Target, an ester cyclase from a Bacteroidota bacterium: MKNTSLFLGAGVLICTFLMSCSTQTKDVVDDKPAMNKATMSKIYEAFNSGNTADLGNLVDANLIEHQPDPNIKETGLEGLKKTIDLYRSSFPDLKMNVLSMTAEGDLVTTHFNMSGTNSGPMGEMPATNKTMNIDGVDIIKFKDGKAVEHWGYYEEMKMMEQLGLMQEPAGMPMDPASPEVE

Starting binder, a 65-residue minibinder: MTEEEIRKRLSKYSKEMQEWLLQILVFFGPDNVPEPLQEVFKKRFPGATKSDLKIIKEVLKEILK

Modelled complex:
């Protein structure tokens, strides 16, 4: 059996190499979801500590913010650094707690709790010295291990009520009685 | 989608996935799911409308209580 002998000899060598390559390529666990979640956790550590020194390793310089704060003119990474600085200035004891964190494709979605005492001013609004305890959701798209897009949502109305900044409860979503009016 | 079709689809997902989908629908409400997460629902429930998200939320609340 000439063809069988030649095929078996070549087949053994080919099968050995193919099995090794297939095992290496197909059985490798995709670490991107775990790495992206670890990166997201480090971003929350920057919020909790105020240390933004390594944030450029985690966040793309041109980060797209889909829910921009109108009081922050900076964009991208610099906008995020400014956001952290303002949060910690207004709430020096700020604590962000991750309740759940889920990766789906290139997205990491985090359900968080955020608490703190408003002992610093919030922009031009004076400190209320009241405590907030609210939930939120952050959605981040990752590319090549860095955050490139962010959607941020939190219980803003609940926070305003907790801080004593709501004066018109009758279903008006965003218009507390302005201190400069009357 | 019918409620029966929704239940059948959900039964194929892990408890962790069911809890995550419910968390999204509870936090935002079915009518206010952010666009990037709408794509997740579209992938996981092909042919579902936005009104079907209300049914999905109620079914998830039932099966996860």

The site lay on the target's strands, with a hydrophobic patch (Val137, Ile139, Trp151, Tyr153) beside a more polar one (Ser100, Thr102, Glu104, Thr109, His111). The binder covered it with its second and third helices and the loop between them. All structures and outcomes here came from prediction, not from experiment. Each mutant was made from the parent, the best design up to that point, and residues numbered above 65 are always the target's.

## F27K + P36K

The binder's Phe27 lay across Asp135, Gly136, Val137 and Tyr153, and its Pro36 against Ile139 and Trp151. Adding F27K + P36K was predicted to make binding much weaker. No reliable pose emerged, probably because two charges faced largely nonpolar surface.

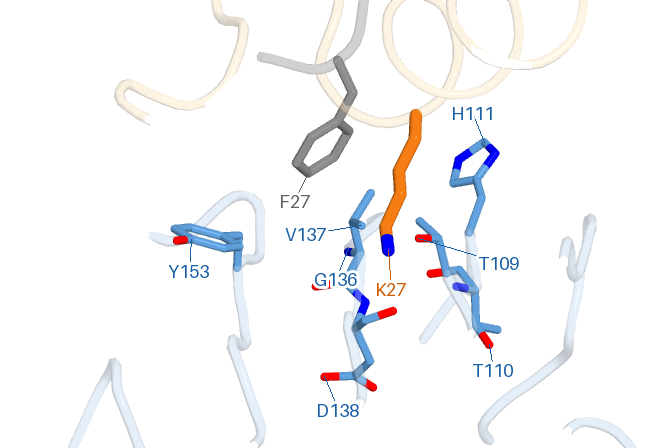
F27K overlaid on the parent near Val137 and Tyr153, with the old side chain gray, the new one orange and target residues blue. In every panel, a dashed line is a polar contact in that particular model; only those that persist from model to model count as bonds in the text.

## F27Y + F28L

The binder's Phe27 and Phe28 shared Val137 and Tyr153. All told, the mutant bound far more weakly in the model. Its placement was uncertain; the added hydroxyl or the lost ring may have spoiled a close fit.

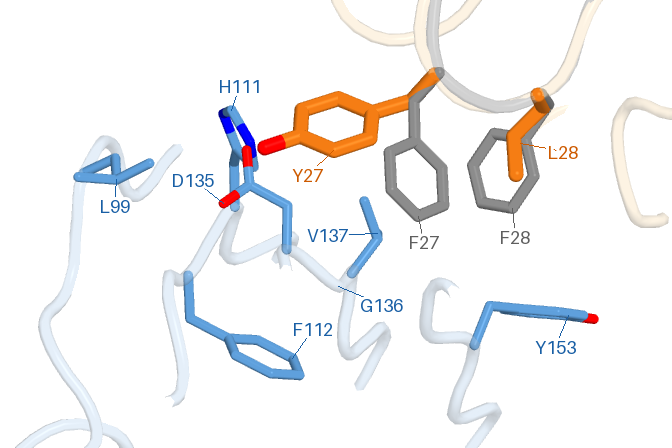
F27Y + F28L overlaid on the parent near Val137 and Tyr153.

## W20N + L37Q + V40Y

The binder's Trp20 touched Thr102, Glu104 and Thr109, its Leu37 touched Ile139, and its Val40 touched Glu104. Following these replacements, predicted binding fell sharply. The model found no convincing complex, perhaps because glutamine suited Ile139 poorly or tyrosine was too bulky.

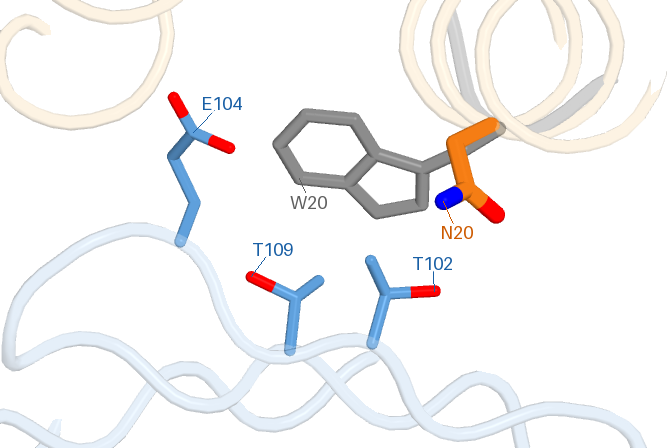
W20N overlaid on the parent near Thr102, Glu104 and Thr109.

## W20D + V40F + R44N

The binder's Trp20, Val40 and Arg44 all met Glu104, the arginine through a salt bridge. Computational scoring placed the mutant far below the parent. No pose was dependable. Adding a negative charge near Glu104 while removing a positive one may have caused repulsion.

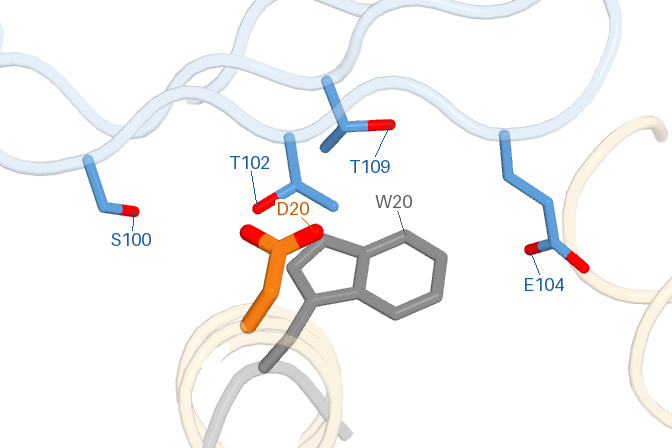
W20D with Thr102, Glu104 and Thr109.

## Q23L + P34W

The binder's Gln23 hydrogen-bonded to Ser100 and His111, and its loop residue Pro34 rested on Ile139 and Tyr153. Q23L + P34W was expected to weaken binding greatly. The interface was left undefined. Leucine could not supply those hydrogen bonds, and tryptophan may have distorted the loop.

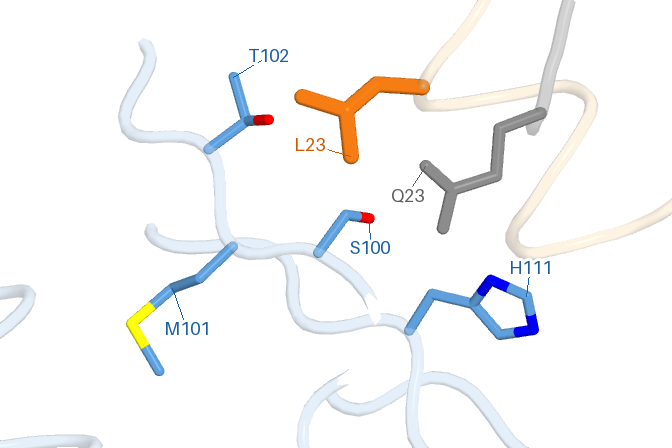
Q23L overlaid on the parent near Ser100 and His111.

## W20F + Q23R

The binder's Trp20 covered Thr102, Glu104 and Thr109, while its Gln23 bonded to Ser100 and His111. Overall, this mutant was predicted to bind far more strongly, and it became the parent.

Phe20 kept both threonines but no longer reached Glu104. Arg23 kept both hydrogen bonds and added packing against Ser100, and the binder's Leu37 gained contact with Thr109. A smaller ring and a longer donor may have seated the helices better, though neither replacement was tested alone.

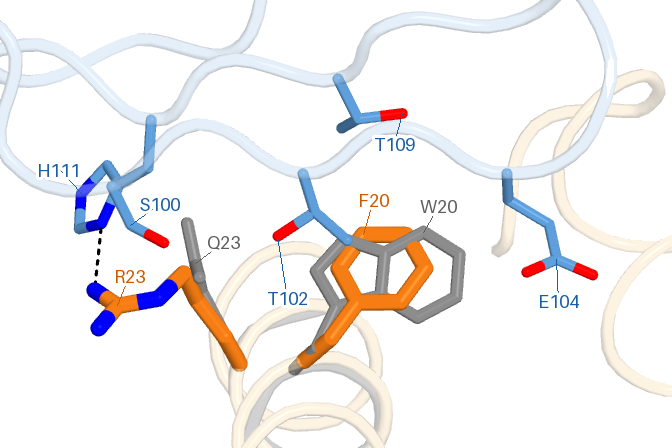
W20F + Q23R with Ser100, Thr102, Thr109 and His111.

## F27T + F28V + P36W

The binder's Phe27 covered Asp135 through Val137, its Phe28 met Val137 and Tyr153, and its Pro36 met Ile139 and Trp151. After these replacements, modelled binding was much weaker. Docking was inconclusive. Small branched residues probably left gaps, and tryptophan may have crowded Trp151.

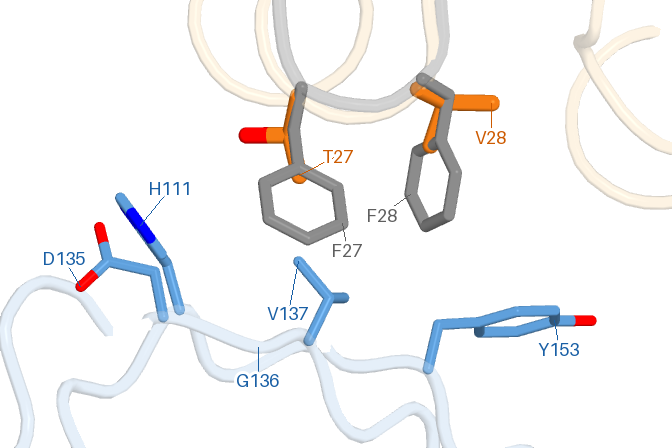
F27T + F28V overlaid on the parent near Val137 and Tyr153.

## F28L + P36A + K43R

The binder's Phe28 and Pro36 sat on the hydrophobic patch, and its Lys43 formed a salt bridge with Glu104. The calculation ranked the mutant well below the parent, without a trustworthy pose. Arginine preserved the charge, so losing the two rings seemed the likelier cause.

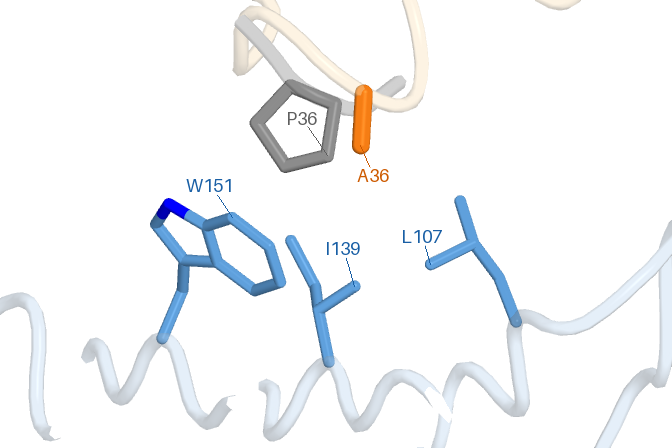
P36A overlaid on the parent near Ile139 and Trp151.

## F20L + L37H + R44Y

The binder's Phe20 touched Thr102 and Thr109, its Leu37 touched Thr109 and Ile139, and its Arg44 paired with Glu104. Together the replacements were predicted to weaken binding severely.

The binder shifted: His37 met Met160, Leu20 grazed Gly164, Tyr44 grazed Met172 and Pro173, and Arg23 lost its packing on His111. Polar histidine may have been a poor partner for Ile139.

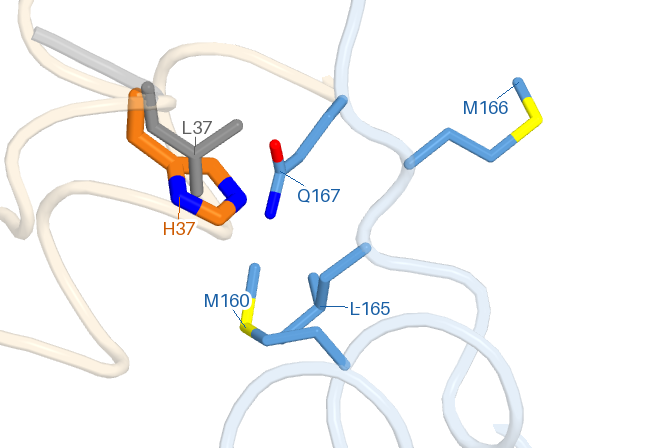
L37H with Met160 and Leu165, the old binder superimposed on the mutant's pose.

## R23K + I24R + F27D

The binder's Arg23 bonded to Ser100 and His111, its Ile24 had no steady contact, and its Phe27 covered Asp135 through Val137. On the whole, computed binding was far weaker. No clear arrangement appeared; aspartate both removed a ring and probably faced repulsion from Asp135.

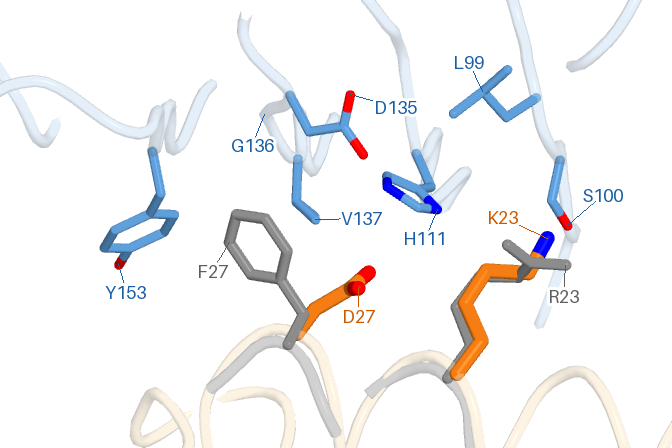
F27D + R23K overlaid on the parent near His111, Asp135 and Val137.

## F20L + F28N

The binder's Phe20 rested on Thr102 and Thr109, and its Phe28 on Val137 and Tyr153. With these replacements, the binder was expected to bind much less strongly. It had no settled position, plausibly because small, polar asparagine covered Val137 poorly.

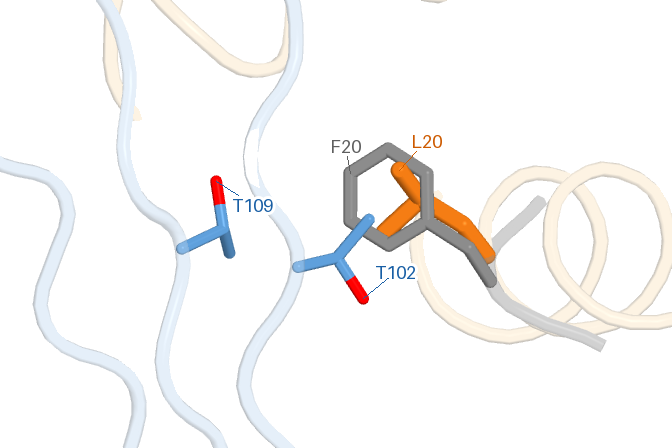
F20L overlaid on the parent near Thr102 and Thr109.

## R23S + F27L + P36M

The binder's Arg23 reached Ser100 and His111, its Phe27 lay over Gly136 and its neighbours, and its Pro36 met Ile139 and Trp151. Prediction put the mutant far behind the parent, with no credible complex. Serine was probably too short, and flexible chains may have replaced the rigid rings badly.

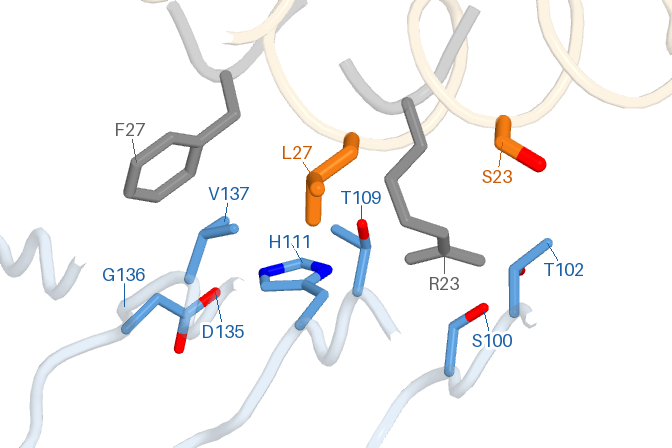
F27L + R23S overlaid on the parent near Ser100, His111 and Val137.

## F20T + I24T + R44L

The binder's Phe20 touched Thr102 and Thr109, its Ile24 made no lasting contact, and its Arg44 paired with Glu104. Adding F20T + I24T + R44L was predicted to make binding tighter, and this mutant became the parent.

Thr20 still met both threonines and now hydrogen-bonded to Ser100 and the backbone of Met101. Thr24 reached Val137, and Leu44 leaned on Glu104 without the salt bridge. The binder's Glu16 formed a salt bridge with the target's Lys37, its Glu19 met Ser100, and its Phe27 touched Tyr153. Meanwhile, its Arg23 let go of Ser100 and its Pro34 of Ile139. Smaller side chains may have let the second helix settle closer, but the credit belonged to the trio.

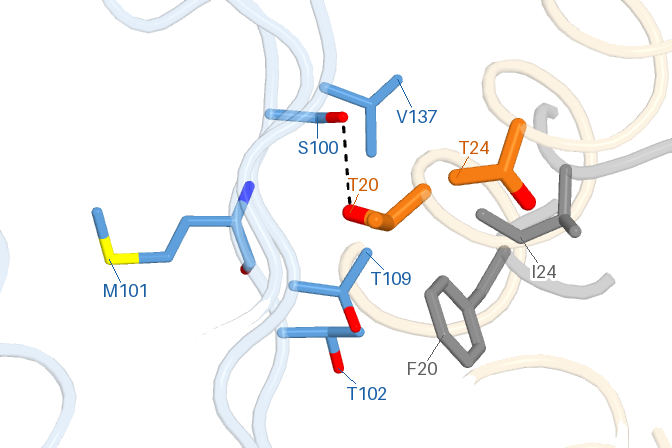
F20T + I24T with Ser100, Met101, Thr102 and Val137.

## T20Q + P36F + V40F

The binder's Thr20 bonded to Ser100 and Met101, its Pro36 met Ile139 and Trp151, and its Val40 met Glu104 and Leu107. All told, the mutant was modelled as binding far more weakly.

It took another pose, with Gln20 on Leu165, Phe36 on Met157 and Phe40 along Met166 to Pro169. The three larger residues probably did not fit the original arrangement.

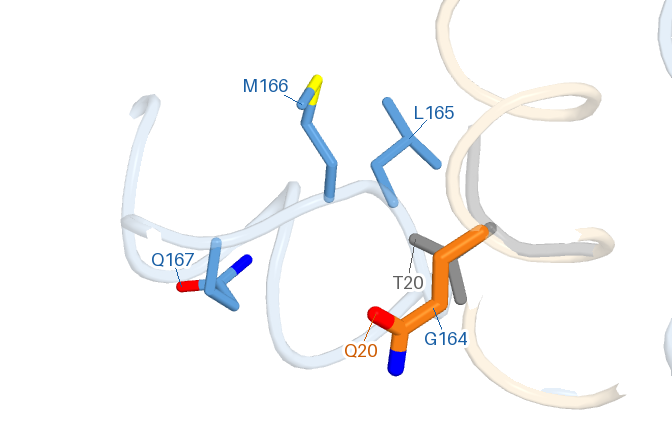
T20Q with Leu165 and Met166, the old binder superimposed on the mutant's pose.

## F27Y + F28W

The binder's Phe27 spanned Asp135 to Val137 and Tyr153 to Glu155, and its Phe28 touched Val137 and Tyr153. Following F27Y + F28W, expected binding dropped steeply and the pose was unresolved. Both residues stayed aromatic, which suggested that exact size and shape mattered.

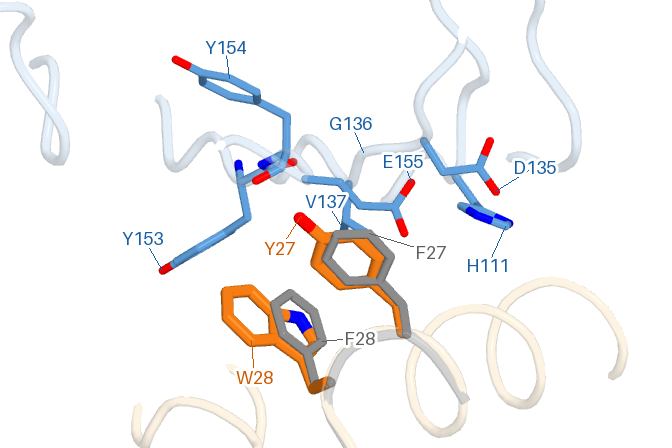
F27Y + F28W overlaid on the parent near Val137, Tyr153 and Glu155.

## T20V + P36I + L44K

The binder's Thr20 bonded to Ser100 and Met101, its Pro36 touched Ile139 and Trp151, and its Leu44 touched Glu104. Computed scoring left the mutant far beneath the parent, with no firm placement. Valine lacked threonine's hydroxyl, but losing the proline could equally have been responsible.

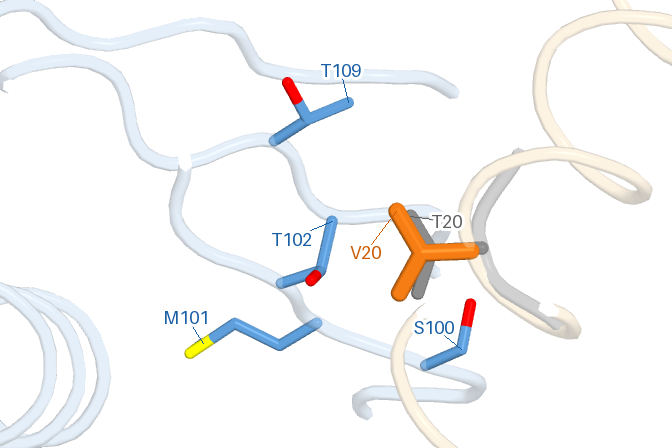
T20V overlaid on the parent near Ser100, Met101 and Thr102.

## F28S + P36I + K43H

The binder's Phe28 met Val137 and Tyr153, its Pro36 met Ile139 and Trp151, and its Lys43 lay against Glu104. These replacements were predicted to make binding much weaker. No pose stood out; serine likely exposed hydrophobic surface, and isoleucine may have misfitted the proline's place.

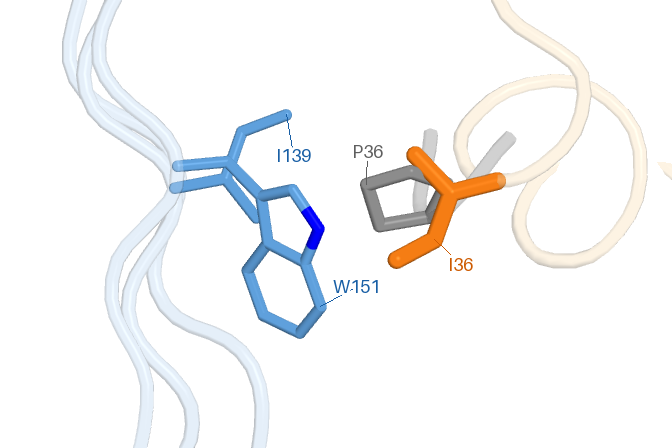
P36I overlaid on the parent near Ile139 and Trp151.

## What the predictions favored

The best design carried W20T + Q23R + I24T + R44L relative to the start. It was predicted to bind far better, with a confidently modelled interface.

Final binder: MTEEEIRKRLSKYSKEMQETLLRTLVFFGPDNVPEPLQEVFKKLFPGATKSDLKIIKEVLKEILK

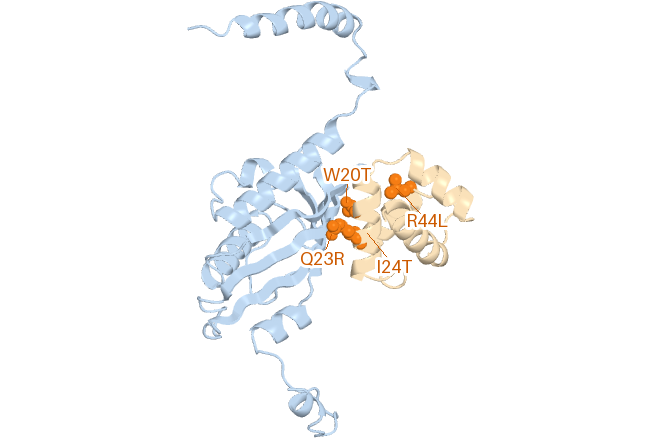
The final complex, with the target pale blue, the binder pale orange and side chains that differ from the start as orange spheres.

On the hydrophobic patch, the predictions favored the binder's Phe27 and Phe28 over Val137 and Tyr153, and its Pro36 against Ile139 and Trp151. Every mutant that changed one of these fared far worse, even with similar side chains, although none was changed alone.

On the polar patch, they favored a small hydroxyl residue at binder position 20 for Ser100 and Met101, arginine at 23 for His111, and threonine at 24 beside Val137. Phenylalanine had also served at 20, so hydrogen bonding was not the only option there. Compact Val40 suited Glu104 and Leu107, and position 44 did not need a salt bridge.

The changes to avoid, judging from these combined replacements, were charged or polar residues on the hydrophobic patch, any resizing of the two phenylalanines, and bulky aromatics at binder positions 34, 36 and 40.